# Minibinder design against an RNA polymerase alpha C-terminal domain protein

The target is an RNA polymerase alpha subunit C-terminal domain-containing protein from Hyphomicrobiales.

Target sequence: MQSPHSPVDDLELSVRTGNVLRRYGITTIDRFLQLTKPEVMFFRHAGAKTWREIQEVQINLRRNERRQSLPGRAAELLRGLNELGPELAQAGFFIRPDAKGRLRLGRYVTKEDFDEEN

Starting minibinder: MSREEKEEFVRKASKFEKRLEEFLSELESILREEKLDEEIEEYLKDLREDIKRFIEILRRERREVEEELAQ

In silico complex, binder last:
């Protein structure tokens, strides 16, 4: 209670979303990461756009946390994997994470995930 | 697909396959040589299996197009 600035204030959120979080006392990163769609959709002045913004930031925070805990060799390997994206696109392929963080390979022409149904 | 488009696909898929094989080799080296927390090790093992599957898919797709070119 003693700080006028909370860790959530440092997130790259729109003014509207930041106001919603402050209104409902969402001040810590841990609590922010626990927010669910039903919960956010009940907040006043929050809607689908607010939830999508929160969800995107949650995903980025989890991804960054995972990268910071990896050994240096693994972190460099994953950076190299990200650099493959433009080359994949030139060949007509894409890699996307699923909801569980597992990677899927697909082709733009068919928009199929070879290991997953749409 | 035209013959030219098939040839370009084969060349690009082959290049990407090689890049993924290099990734897999380094990932397997990390798993073999590094002392890893259990959670991190499991994450990297999942990635290894995903990359192996990608390589298998790319090889199959490339070979199918190569067979079409040979006809």

All structures and binding effects described here are computed predictions, not laboratory measurements.

## Step 1: D50Y

D50, in the binder's second helix, forms a salt bridge with target R102 and hydrogen-bonds to the backbone of target L103. Once D50Y is introduced, predicted binding weakens. No reliable pose emerges, probably because tyrosine cannot replace a compact carboxylate's interactions.

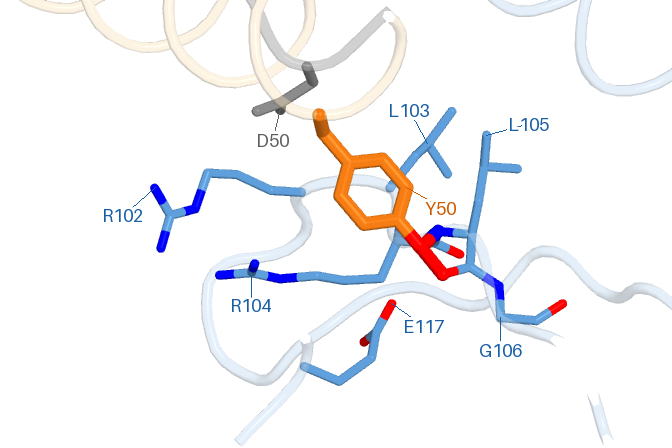
D50Y near target R102 to G106, with the old side chain gray, the new one orange and target residues blue. Here and below, any dashes link polar atoms that lie close in one sampled model; the text goes by what most predictions agree on, which may be fewer bonds.

## Step 2: R19F

R19, in the first helix, rests on target L84 and pairs with target E87. Carrying R19F, the binder is expected to bind less readily. Its placement becomes uncertain, and the lost positive charge is a plausible cause.

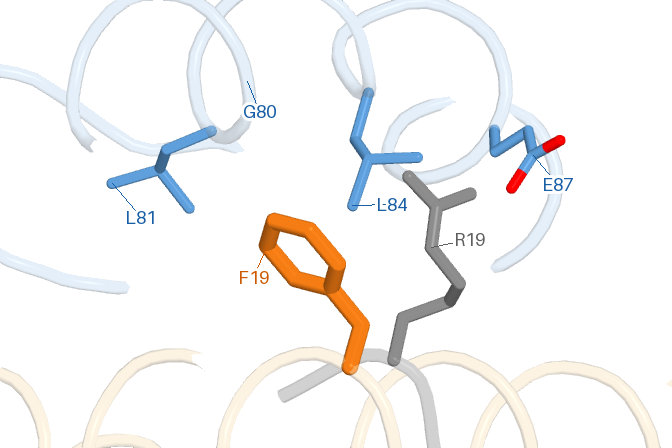
R19F beside target L84 and E87.

## Step 3: F9E, L20M, E34Q, I40L

F9 lies against target F93 and R107, L20 grazes target L84, E34 pairs with target R73, and I40 contacts target S69 and L70. Applied to the running best, these substitutions are roughly binding-neutral in the prediction and are not kept.

The pose shifts. E9 and Q34 have no lasting contacts, while M20 and L40 only brush the target. New packing by binder E33 and L36 on target L70 may offset the losses.

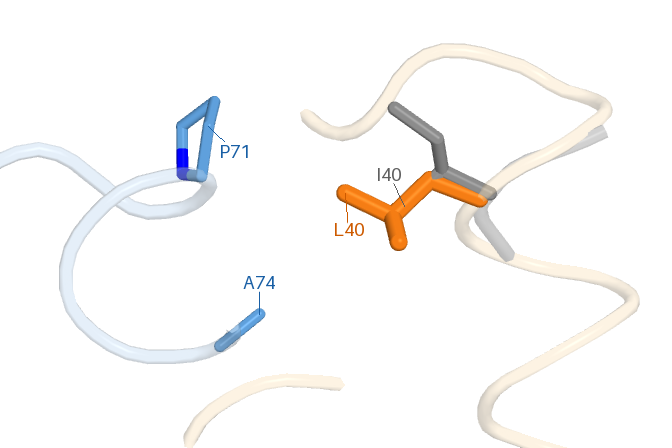
I40L near target P71 and A74, with the old binder laid onto the new pose.

## Step 4: F23Q, I30L, I40M, D50M

F23 covers target L77 and L81, I30 meets target R73 and L77, I40 touches target S69 and L70, and D50 pairs with target R102. What these substitutions produce is weaker predicted binding. The complex is poorly defined. Losing either the aromatic ring or the aspartate could matter, but neither is isolated here.

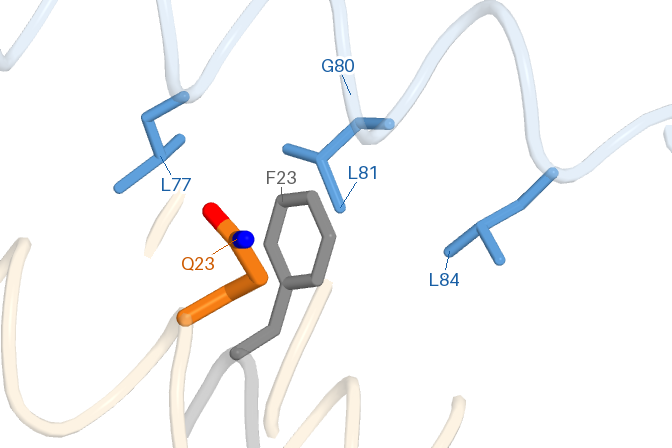
F23Q beside target L77, G80, L81 and L84.

## Step 5: I57W

I57, in the second helix, sits against target L105. Engineered into the running best, I57W loosens modelled binding. The binder finds no dependable position, perhaps because the indole is too bulky to lie against the target's strand.

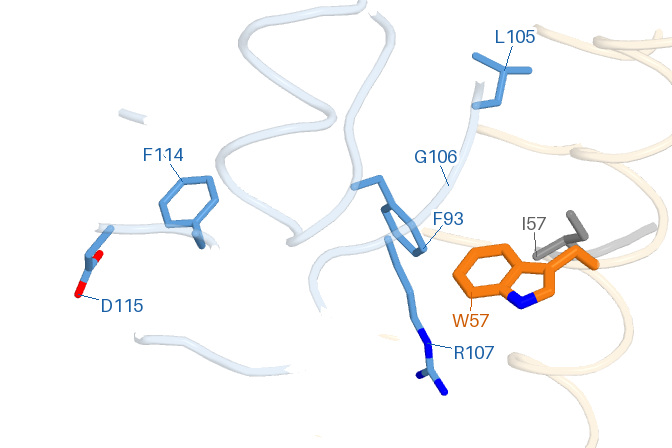
I57W near target F93 and L105 to R107.

## Step 6: F54R

F54, also in the second helix, lies across target I95, L103, R104 and L105. Once F54R is introduced, the design becomes a weaker predicted binder. Docking is uncertain, likely because a positive charge suits neither this largely hydrophobic patch nor the arginine in it.

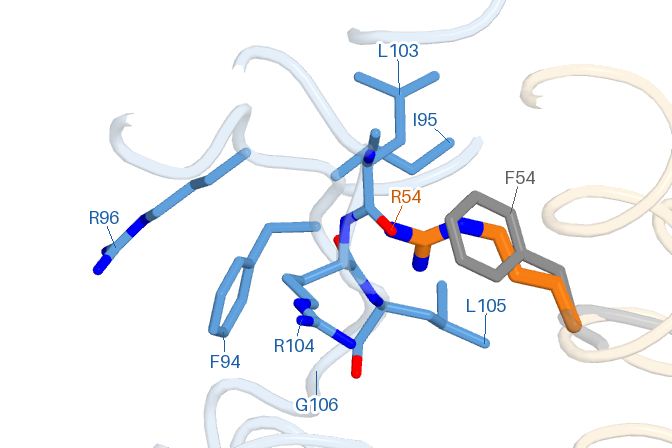
F54R near target I95 and L103 to L105, with the variant laid onto the earlier design's pose.

## Step 7: F54I

This substitution replaces the same ring, which covers target I95 and L103 to L105. With F54I, the binder is predicted to bind about as before, and the starting design stays. Isoleucine reaches the same residues, suggesting that the site needs hydrophobicity more than aromaticity.

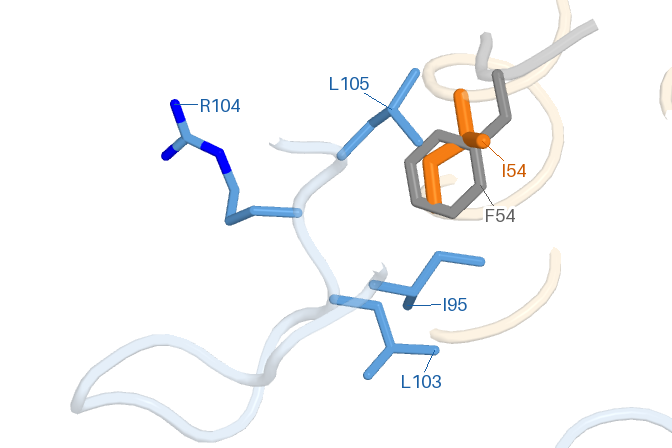
F54I with target I95, L103, R104 and L105.

## Step 8: S29K

S29, in the first helix, hydrogen-bonds to target R73. Applied to the running best, S29K disfavors predicted binding. No convincing arrangement is found. Lysine probably repels R73, which binder E26, E33 and E34 surround with negative charge.

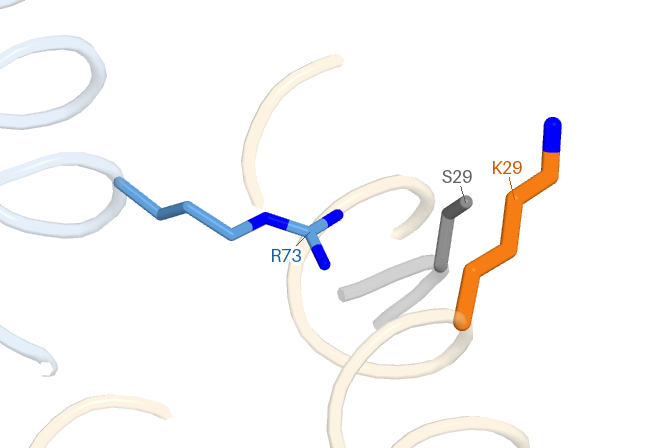
S29K beside target R73.

## Step 9: R19F, F23M, L36V, D46K

R19 pairs with target E87, F23 covers target L77 and L81, the loop residue L36 touches target P71, and D46 lies against target R102. Together, the substitutions produce weaker computed binding. The pose is unresolved. R19F is unfavorable alone and could explain this, so little can be said of the others.

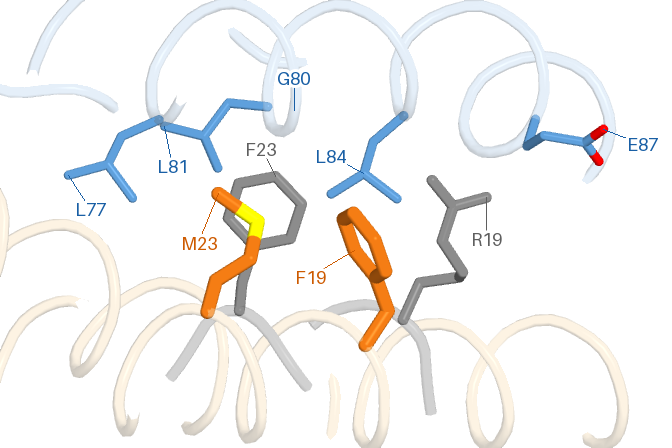
F23M and R19F near target L77, L81, L84 and E87.

## Step 10: D50L

D50 engages both the charge of target R102 and the backbone of target L103. Engineered into the running best, D50L is predicted to loosen binding. The binder cannot be placed reliably. Leucine is much closer to aspartate in shape than tyrosine is, so lost polar interactions seem a likelier cause than bulk.

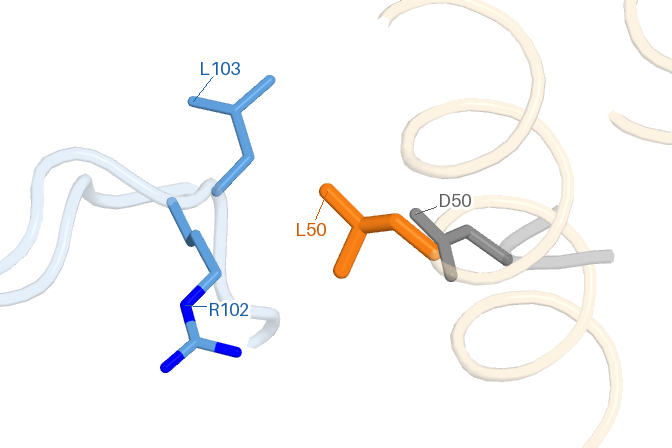
D50L beside target R102 and L103.

## Step 11: F16L

F16, in the first helix, rests on target L88. Once F16L is introduced, the design becomes a tighter predicted binder and the new running best.

L16 touches both L84 and L88 of the target. Binder Y43 gains a hydrogen bond to the target L103 backbone, and D50 a salt bridge with target R104. Binder F9 loses its packing, and K12 its hydrogen bond to target Q90. The smaller side chain may let the second helix settle differently along the target's strand.

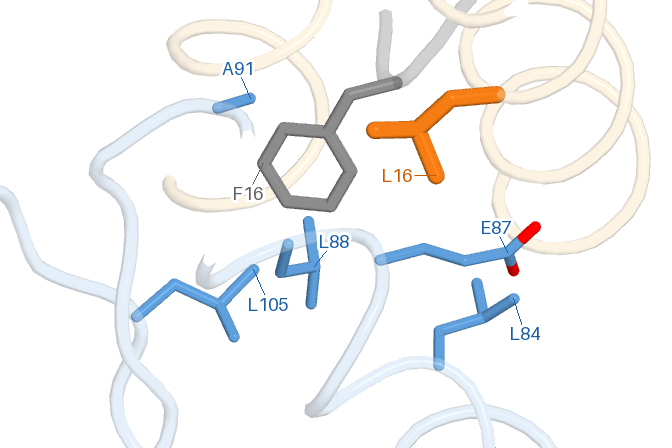
F16L among target L84, E87, L88 and A91.

## Step 12: F54M

In the running best, F54 contacts target F93, L105 and G106. With F54M, the binder is predicted to bind far more readily, and this substitution is carried forward alongside F16L.

Methionine touches the same residues, while binder I40 gains target R66 and Y43 gains target L103. A flexible hydrophobic chain may seat the helix better, though the contacts hardly explain so large a gain.

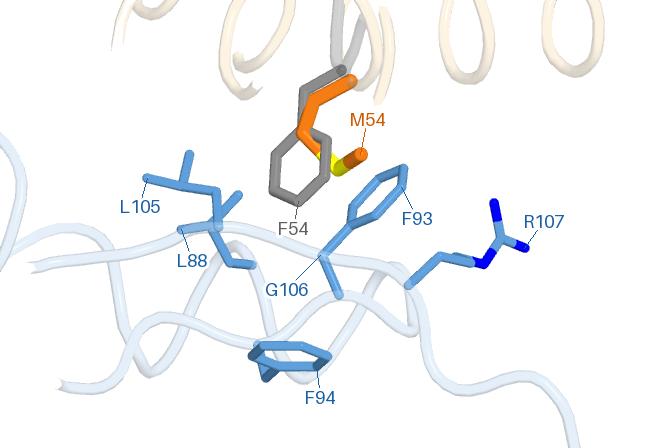
F54M against target F93, L105 and G106.

## Step 13: L58I

L58, late in the second helix, leans on target F93. Applied to the running best, L58I disfavors modelled binding. The F93 contact survives, but binder I40 loses target R66. Isoleucine's branching near the backbone might disturb the helix, though the contacts give no clear explanation.

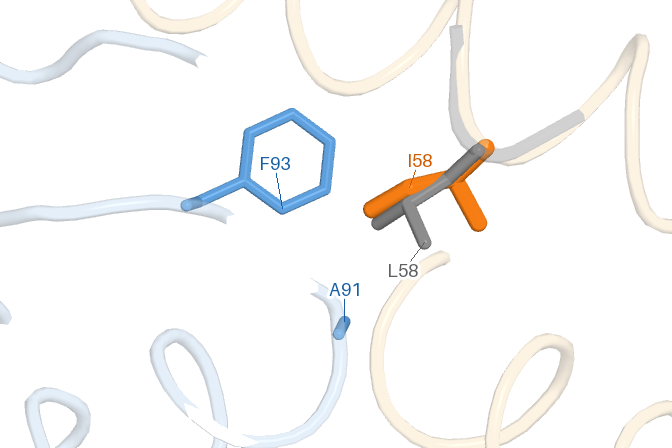
L58I near target A91 and F93.

## Step 14: L16M, R19I, F23E, E33R

L16 contacts target E87 and L88, while R19 now only skims target L84 and E87. F23 spans target L77, G80, L81 and L84, and E33 pairs with target R73. What this set produces is much weaker predicted binding.

No trustworthy pose remains. F23E puts charge on a hydrophobic surface and E33R sets arginine against arginine, making both plausible but unproven culprits.

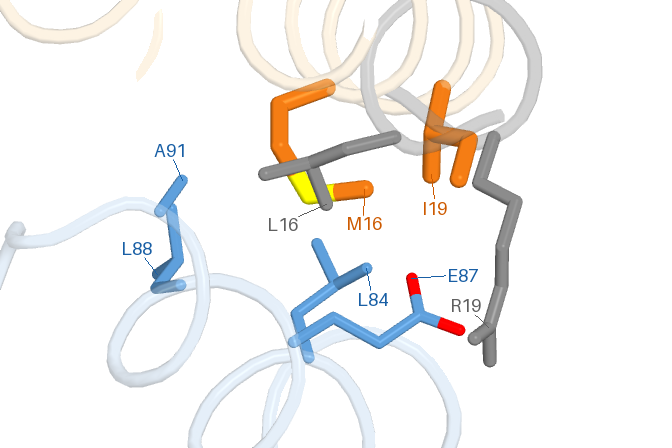
L16M and R19I near target L84, E87 and L88.

## Step 15: R19K, L20I, I30T, L36I

R19 and L20 touch the target lightly around L84. I30 covers target R73, A74 and L77, and L36 meets target P71. Engineered into the running best, these substitutions greatly loosen computed binding.

K19 pairs with target E87, I20 grazes target L88, and I36 moves to target L70. T30 hydrogen-bonds to target R73 but loses A74. Binder S29 loses its hydrogen bond, and F23 slips off target G80 and L84. Poorer packing along the first helix may outweigh the new polar contacts.

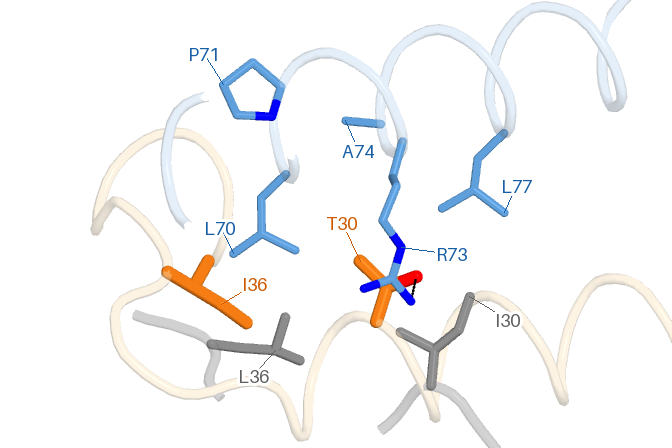
I30T and L36I near target L70, P71, R73, A74 and L77.

## Step 16: D50N

D50 now pairs with target R104 and hydrogen-bonds to the target L105 backbone. Once D50N is introduced, predicted binding becomes far weaker.

N50 merely brushes target L103 and R104, and binder I30, I40 and Y43 each lose some packing. Because asparagine nearly matches aspartate in size, the negative charge appears to be what anchors this site.

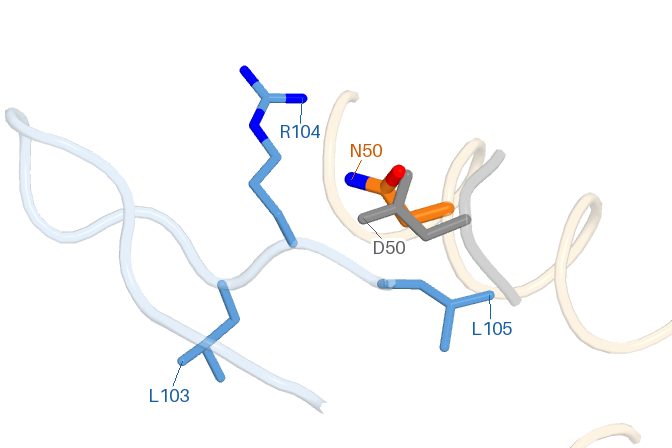
D50N beside target L103, R104 and L105.

## Step 17: R19K, L27A, I40D, M54I

R19 is in slight contact with target L84 and E87, and L27 rests on target L77. I40 touches target R66 and L70, and M54 covers target F93, L105 and G106. With all these substitutions, the binder is expected to bind more readily and becomes the running best.

K19 forms a salt bridge with target E87, and A27 only skims target L77. D40 keeps target L70, and I54 retains methionine's partners. The salt bridge may help, as may added negative charge near target R66. No single substitution can be credited, and R19K also appears in the unfavorable step 15.

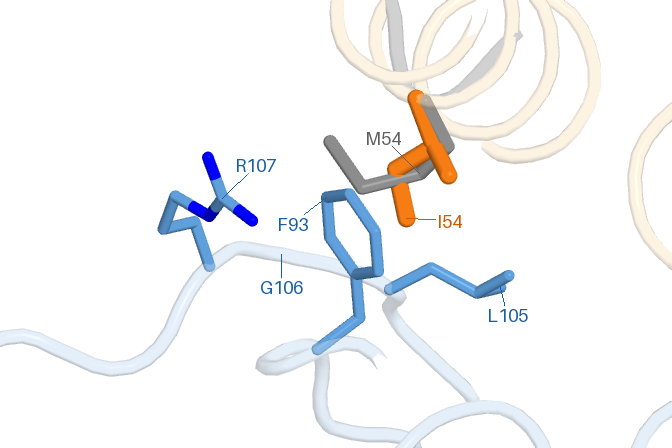
M54I against target F93, L105 and G106.

## The best design

The step 17 design is the best overall, with a confidently modelled interface and far stronger predicted binding than the start. Its net changes are F16L, R19K, L27A, I40D and F54I.

Final sequence: MSREEKEEFVRKASKLEKKLEEFLSEAESILREEKLDEEDEEYLKDLREDIKRIIEILRRERREVEEELAQ

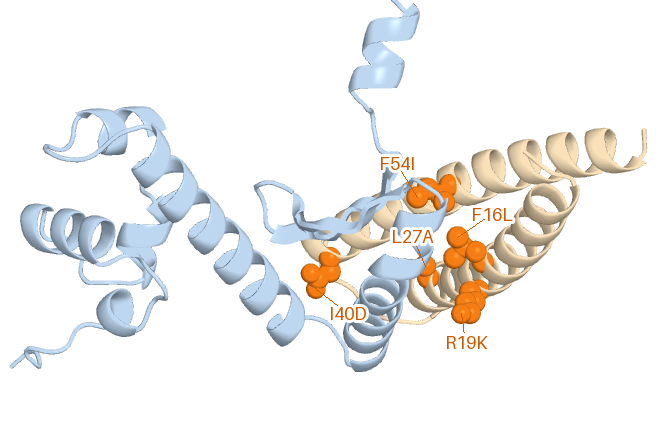
The final complex, with the target pale blue, the binder pale orange and side chains that differ from the start as orange spheres.

## What the target wants

The predictions favor hydrophobic packing flanked by complementary charges. Binder L16, F23 and I30 cover the target's helical face from A74 to L88, with leucine preferred to phenylalanine at 16. Against target F93 and L105, binder position 54 suits methionine or isoleucine, with I57 alongside and leucine preferred at 58.

Aspartate at binder position 50 is the clearest preference: it engages the strand's backbone and a target arginine, and every replacement tried weakens predicted binding. Binder Y43 adds another backbone hydrogen bond. In the final model, binder E26, S29, E33 and E34 surround target R73, while E39, D46 and E61 pair with target R66, R102 and R107. Binder K19 supplies a positive partner for target E87.

The predictions disfavor removing the charge at binder position 50, placing positive residues at 29 or 54, and adding bulky aromatics at 19 or 57. Polar replacements at 23 and 30 also look risky, though they are tested only in combinations.